Engineer: The target is the anti-sigma 70 protein from Bragavirus.

Target sequence: MNKLETLSEIFAVISILIKFESEDIIEDENLFIAFINELGIRNNGKLFNKSNLKSLVKSLSDDEKAKLIEEFNTGHKSTYSLIEMYLNRG

Starting minibinder sequence: MFFLFSLRSIRYFIRLIKRVGKVIKKYKGISPEDAEEFQKKFRRILLDMGIDLARKHGYPEEYVEELIR

Predicted starting complex, target first:
Amino acid sequence: MNKLETLSEIFAVISILIKFESEDIIEDENLFIAFINELGIRNNGKLFNKSNLKSLVKSLSDDEKAKLIEEFNTGHKSTYSLIEMYLNRG
Amino acid sequence: MFFLFSLRSIRYFIRLIKRVGKVIKKYKGISPEDAEEFQKKFRRILLDMGIDLARKHGYPEEYVEELIR
């Protein structure tokens, strides 16, 4: 799975967590990293940590980041805010 | 969209929702008393998100029920 596909899956998880009213999992970075690892999502076969998730997010251009945000945040302010916050911290 | 938008992509997304729901249940410590309520919410989320995806891509909505089964 390439870098863009990996980030798309992570954003899908964020969208699903919002539907489950589980934003607390998104807002705690350590908890979110543990959550995506528990799901079996991998960063090129490796477990995620703060450093490699940040590197993965940085590998996207600003245009690619905007495209992902638009795709997953089409009418819910908290979804958009959480995704944008995560992209900036990552 | 990167996991677009064949029937395989819808099936994959439904499996992802199922995995997410299982891990939420683990992290939140859902009691046996609350388990039935959680499963109802889980099924509704599967249907809502699956139907939205099918509508956006012009697939028959009855396929979503089959995939969830």

All structures and outcomes here are computed predictions, untested by experiment.

The first variant changes the binder's F to M at position 3, R to H at position 19 and G to E at position 21. How does it fare?

Analyst: It scores below the starting design, which remains the parent. Binder F3 rests against target S8 and E9, whereas methionine finds no lasting partner. H19 touches target L39 but loses arginine's hydrogen bond to its backbone. Binder E21 meets target F20, while binder K41 leaves that ring. Any of the three mutations could be responsible.

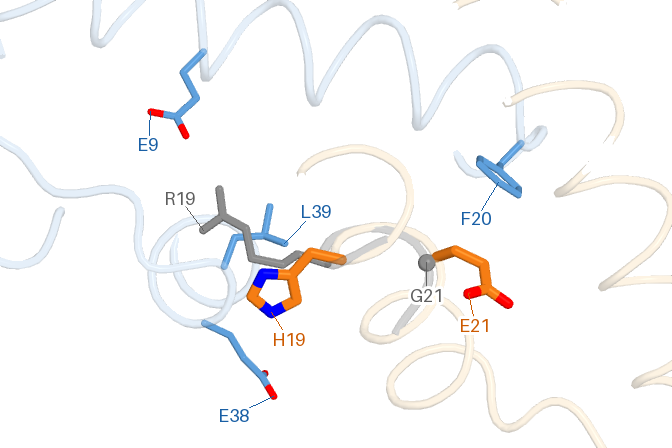
R to H at position 19 and G to E at position 21, with old side chains gray, new ones orange, and target E9, F20, E38 and L39 blue. Dashes in these pictures mark polar contacts in a single prediction; the discussion ignores those that don't recur across predictions.

Engineer: What about F to K at position 3?

Analyst: That is predicted to be neutral, so the parent stays. Lysine only grazes target E5, and binder F2 loses target L4. The phenylalanine's contacts with target S8 and E9 appear dispensable in this parent.

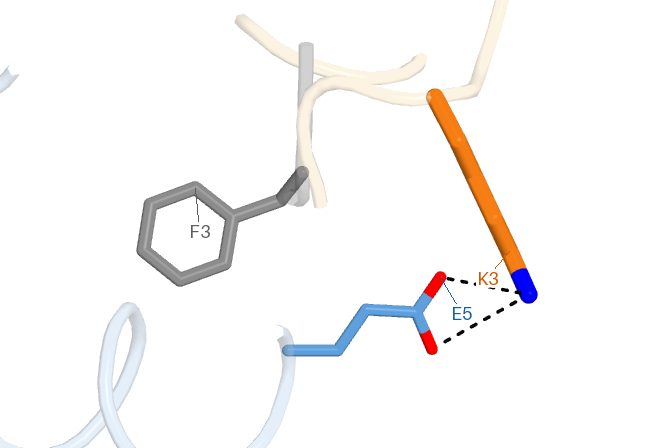
F to K at position 3 near target E5, with the old binder overlaid on the new pose.

Engineer: And R to K at position 19?

Analyst: It is predicted to be tolerated, without a gain, and is not kept. Lysine, also long and positively charged, preserves the hydrogen bond to the backbone of target L39, which probably explains the tie.

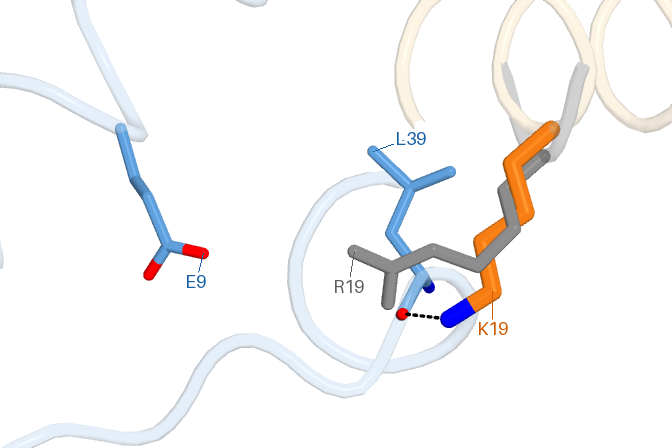
R to K at position 19, with target E9 and L39.

Engineer: How about V to L at position 23 with D to E at position 48?

Analyst: The pair is predicted to be beneficial and gives the new parent. Leucine covers the same target residues as valine: F35, E38 and L39. Binder D48 has no stable partner, but glutamate, one carbon longer, reaches target K19 to form a salt bridge. Binder K41 loses its contact with target F20. The gain could come from fuller packing, the charge pair or both.

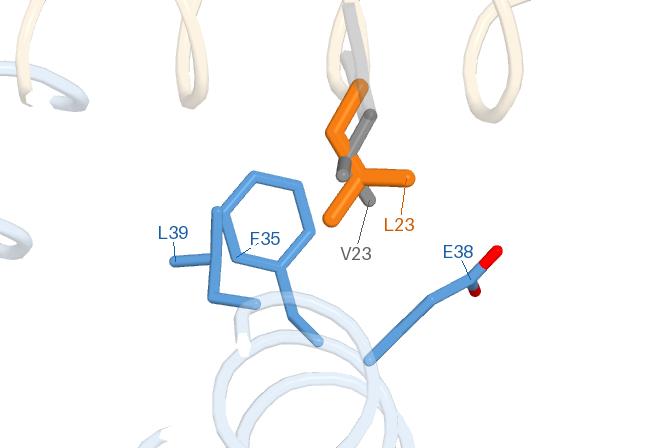
V to L at position 23, with target F35, E38 and L39.

Engineer: What happens with F to R at position 13, L to N at position 16 and K to D at position 26?

Analyst: The variant scores far below the parent and is dropped. Binder F13 and L16 cover target A12, V13 and I16. In a shifted pose, their polar replacements instead hydrogen-bond to the backbone around target L39, and R13 pairs with target E9. Reversing the charge at position 26 removes a salt bridge to target E38. New polar contacts seem a poor exchange for nonpolar cover, though the mutations cannot be separated.

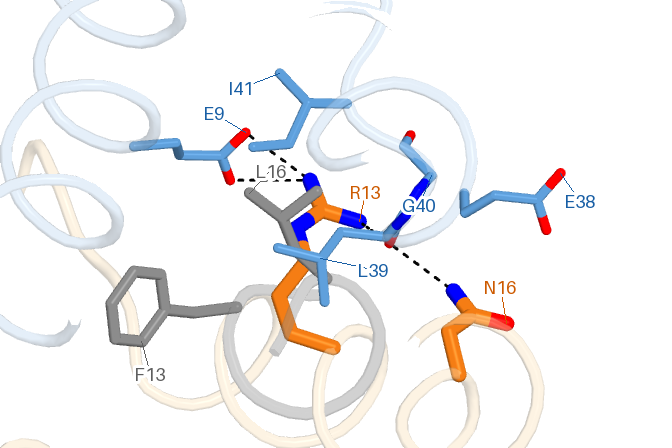
F to R at position 13 and L to N at position 16 near target E9, E38, L39, G40 and I41, with the old binder overlaid on the new pose.

Engineer: And Y to L at position 27?

Analyst: This is predicted to be advantageous and is carried forward. Tyrosine lies against target L31 and F35 and hydrogen-bonds to target E38 and the backbone of A34. Leucine gives up those bonds, keeps the nonpolar contacts and adds target I25, while binder K41 returns to target F20. Hydrophobic fit appears to matter more here than hydrogen bonding.

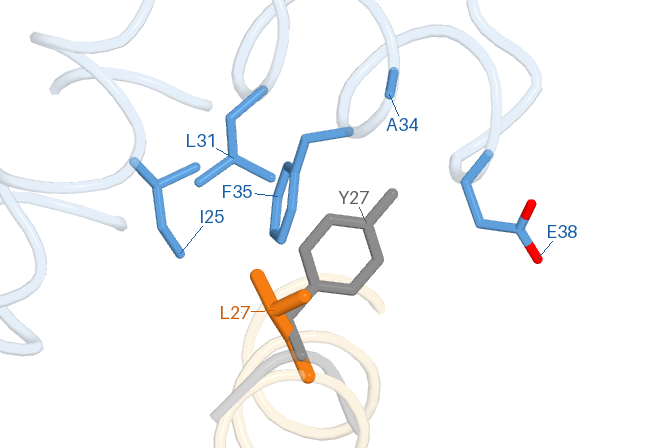
Y to L at position 27, with target I25, L31, A34, F35 and E38.

Engineer: What of R to I at position 8 with L to Y at position 53?

Analyst: Together they are predicted to be severely damaging, and the parent stands. The variant cannot be placed reliably on the target. Neither original residue has a consistent target contact, so the contacts offer no explanation.

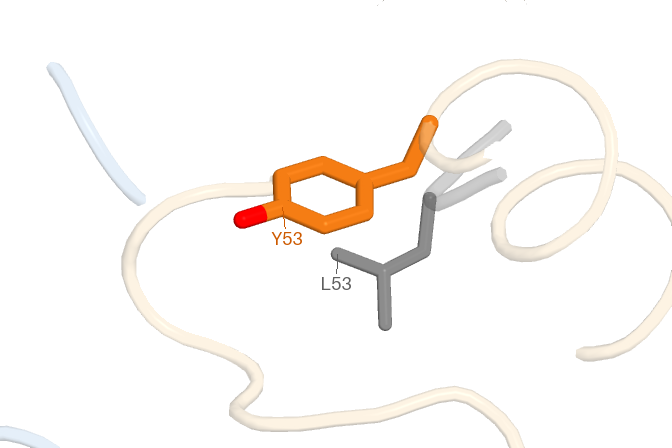
L to Y at position 53, overlaid on the parent's pose, with no target residue close enough to draw.

Engineer: Suppose L to Y at position 53 comes with M to S at position 1?

Analyst: That also scores far below the parent and is discarded, again with an uncertain binding mode. Binder M1 only brushes target E5 in the parent. The shared tyrosine is a suspect, but neither variant isolates it.

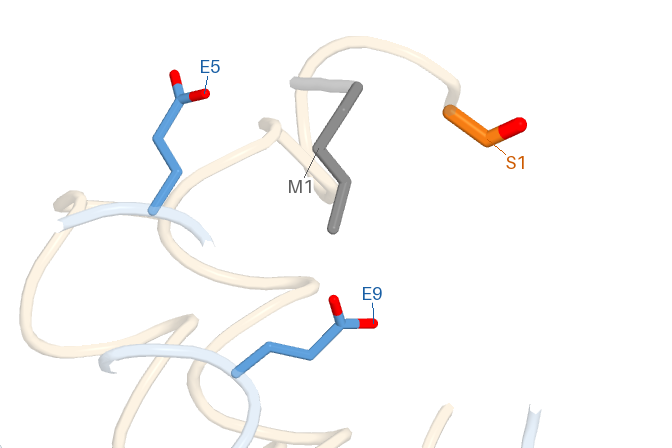
M to S at position 1, overlaid on the parent's pose, with target E5 and E9.

Engineer: What does V to T at position 20 do?

Analyst: It is predicted to be strongly deleterious, so valine stays. Binder V20 nestles among target V13, I16, L17, F35 and L39, and with threonine no dependable pose emerges. The two are nearly the same size, suggesting that this greasy pocket penalizes a hydroxyl in place of a methyl group.

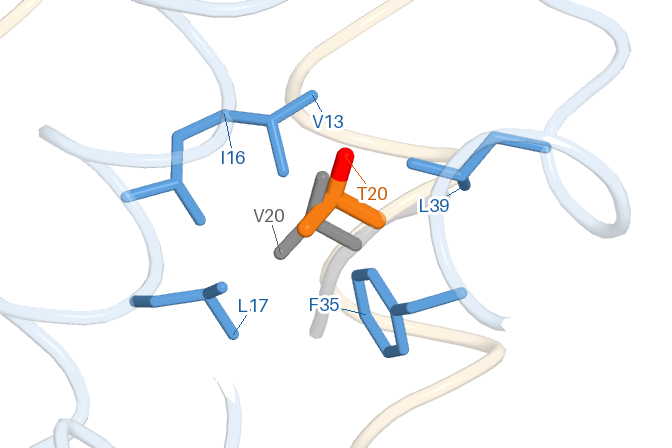
V to T at position 20, with target V13, I16, L17, F35 and L39.

Engineer: And R to I at position 8 alone?

Analyst: It scores far below the parent and is not kept. Binder R8 has no regular target partner, yet replacing it leaves the pose unresolved, for reasons the contacts do not reveal. This mutation could therefore account for the earlier loss alongside binder Y53.

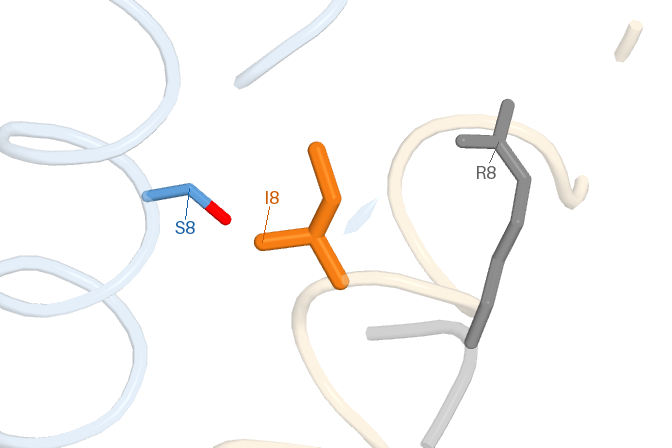
R to I at position 8, overlaid on the parent's pose, with target S8.

Engineer: How about V to L at position 20?

Analyst: Leucine is predicted to be highly damaging, and the parent is unchanged. Valine's seat in the pocket gives way to an uncertain placement of the binder. Since leucine is also nonpolar, size or branching probably matters too.

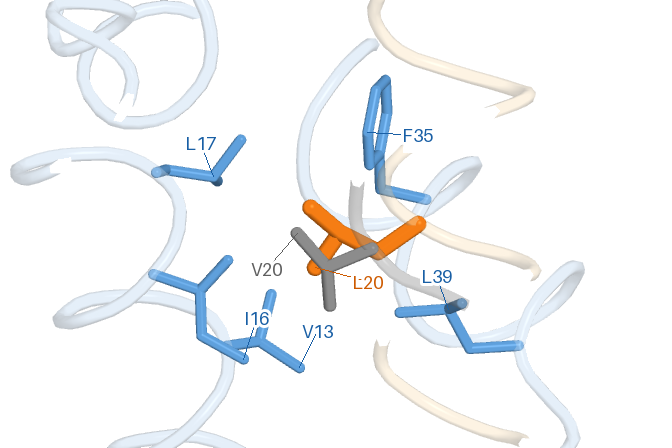
V to L at position 20, with target V13, I16, L17, F35 and L39.

Engineer: What if R to I at position 8 joins F to Q at position 42 and I to T at position 68?

Analyst: The combination is predicted to be neutral and is not adopted. Binder I8 now touches target S8, Q42 lies against target F20 as phenylalanine does, and position 68 stays off the interface. Binder M49 gains target S15. One or both companion mutations apparently offset the cost of isoleucine.

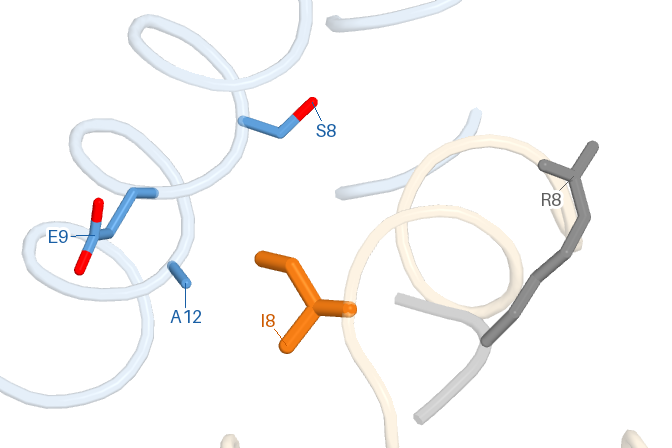
R to I at position 8 near target S8, E9 and A12, with the old binder overlaid on the new pose.

Engineer: And R to I at position 8 with K to R at position 40 and K to R at position 56?

Analyst: This variant scores far below the parent and is set aside. In the parent, binder K56 hydrogen-bonds to the backbone of target E71, while binder R8 and K40 lack firm contacts. The variant has no reliable pose, as with isoleucine alone, so it says little about the new arginines.

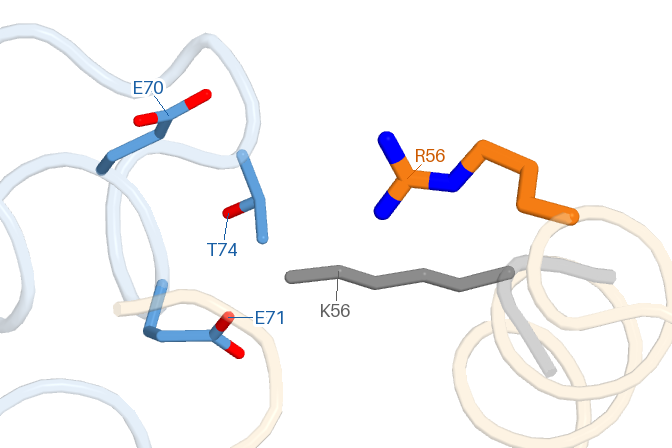
K to R at position 56, overlaid on the parent's pose, with target E70, E71 and T74.

Engineer: What about M to S at position 1, K to H at position 28 and L to I at position 47?

Analyst: They are predicted to be tolerated, level with the parent, which stays. Histidine replaces the salt bridge to target D24 with a hydrogen bond, serine loses a glancing contact with target E5, and position 47 remains unengaged. Tolerance of serine here points further toward binder Y53 as the problem in their earlier pairing.

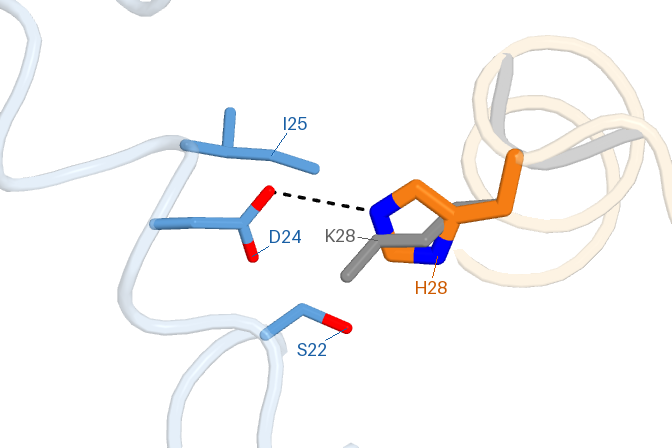
K to H at position 28, with target S22, D24 and I25.

Engineer: How do I to V at position 10, F to Q at position 42 and E to D at position 61 fare?

Analyst: The variant scores above the parent and replaces it. Positions 10 and 61 have no persistent target contact before or after. Glutamine keeps the contact with target F20, and binder M49 gains target S15, as in the earlier variant with binder Q42. That makes glutamine a plausible contributor, without establishing it.

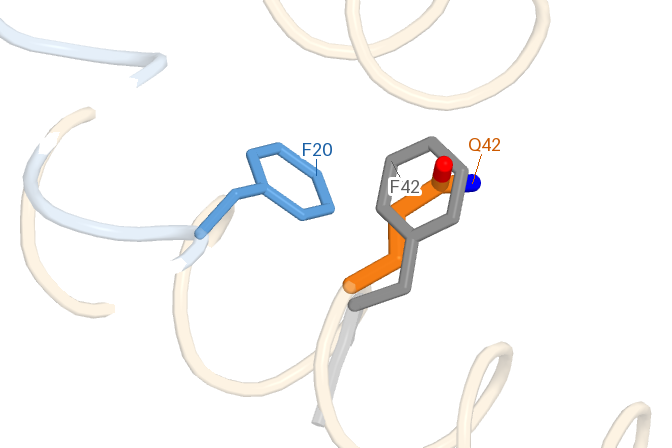
F to Q at position 42, with target F20.

Engineer: And I to L at position 45?

Analyst: It is predicted to be strongly deleterious, so isoleucine is retained. Both isomers sit against target K19 and F20, so the contacts do not explain the drop. The location of the side chain's branch may matter.

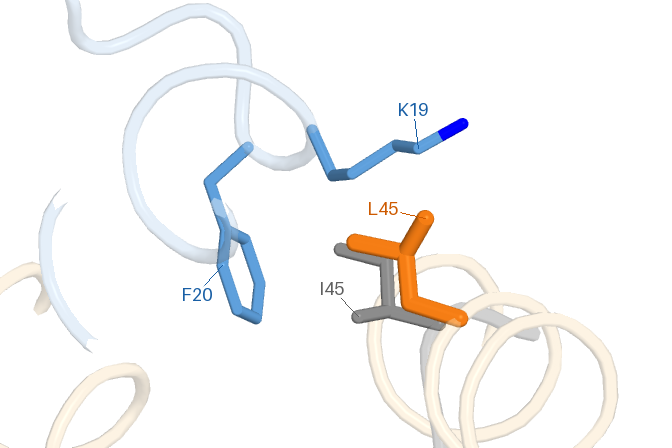
I to L at position 45, with target K19 and F20.

Engineer: What follows from V to Y at position 20 with K to H at position 56?

Analyst: The pair scores far below the parent and is rejected. Tyrosine keeps most of valine's neighbors but trades target L17 for F20. Binder Y12 loses target E9, binder F13 loses target A12, and histidine lacks lysine's faint contacts with target E71 and T74. A bulky ring may unseat the helix, consistent with the other results at position 20, though histidine could contribute.

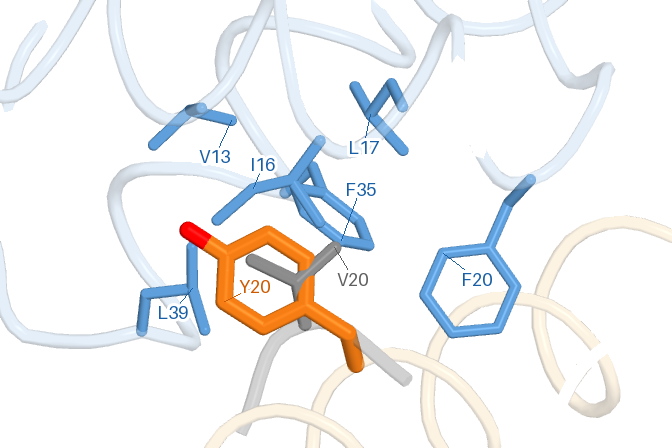
V to Y at position 20, with target V13, I16, L17, F20, F35 and L39.

Engineer: What about M to S at position 1, R to I at position 8 and K to R at position 18?

Analyst: These are predicted to be beneficial together, and all enter the parent. Position 1 moves from target E71 to E70, isoleucine gains target S8, and position 18 stays out of contact. Binder F3 picks up target E64 and K67, and binder L4 meets target L7, although binder L27 loses target L31. A better seated N-terminus may explain the gain. Both variants that accommodate binder I8 also carry Q42, hinting at a dependence.

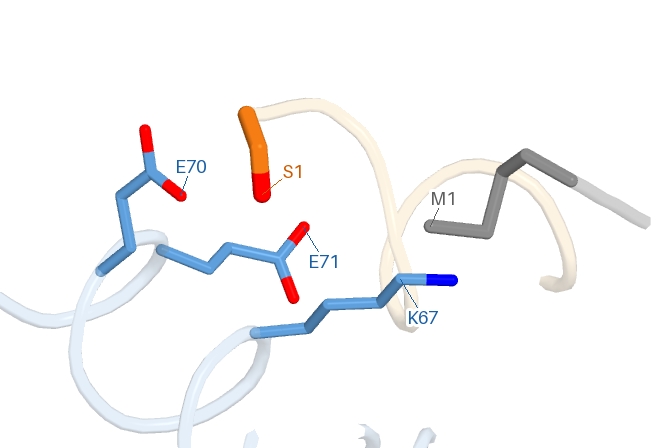
M to S at position 1 near target K67, E70 and E71, with the old binder overlaid on the new pose.

Engineer: And S to F at position 1, F to N at position 3 and I to V at position 17?

Analyst: That set is predicted to be damaging, and the parent holds. Binder F3 lies against target E64, K67 and L68, whereas asparagine merely skims target E71. Binder L4 loses target L7 and F11. Position 1 moves from target E70 to K67, and valine keeps target I16 while adding F20. Lost N-terminal packing is a likely cause, but no mutation is isolated.

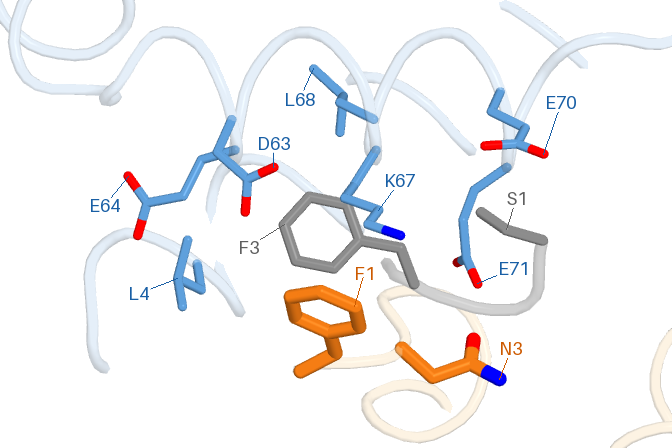
F to N at position 3 and S to F at position 1, with target residues including E64, K67, L68, E70 and E71.

Engineer: Which design is best overall?

Analyst: The current parent, which scores far above the start and has a confidently predicted interface. It carries S1, I8, V10, R18, L23, L27, Q42, E48 and D61.

Its sequence is: SFFLFSLISVRYFIRLIRRVGKLIKKLKGISPEDAEEFQKKQRRILLEMGIDLARKHGYPDEYVEELIR

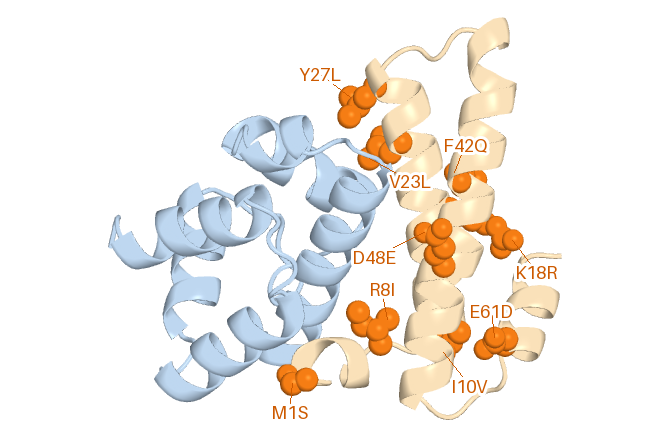
The whole final complex, with the target pale blue, the binder pale orange and side chains that differ from the start as orange spheres.

Engineer: What does this target want from a binder?

Analyst: The predictions favor a nonpolar helix face, binder F13, L16, I17, V20, L23, I24 and L27, over the target patch around V13, I16, L17, F35 and L39. Position 20 does best with compact, nonpolar valine, and position 27 prefers leucine to tyrosine. On the next helix, binder F38, K41, Q42 and I45 surround target F20, with isoleucine strongly preferred to leucine at position 45.

Polar partners line the rim: binder K28, K41 and E48 pair with target D24, E21 and K19, respectively. Binder Y12 hydrogen-bonds to target E9, and either arginine or lysine at position 19 reaches the backbone of target L39. In the best design, hydrophobic binder F3, L4, F5 and L7 also cover the region around target S8, F11, L68 and E71.

The predictions disfavor a polar or larger residue at position 20, and the combination of polar residues at positions 13 and 16 with an acid at 26. Tyrosine at position 53 is suspect, and isoleucine at position 8 is accommodated only alongside certain other mutations.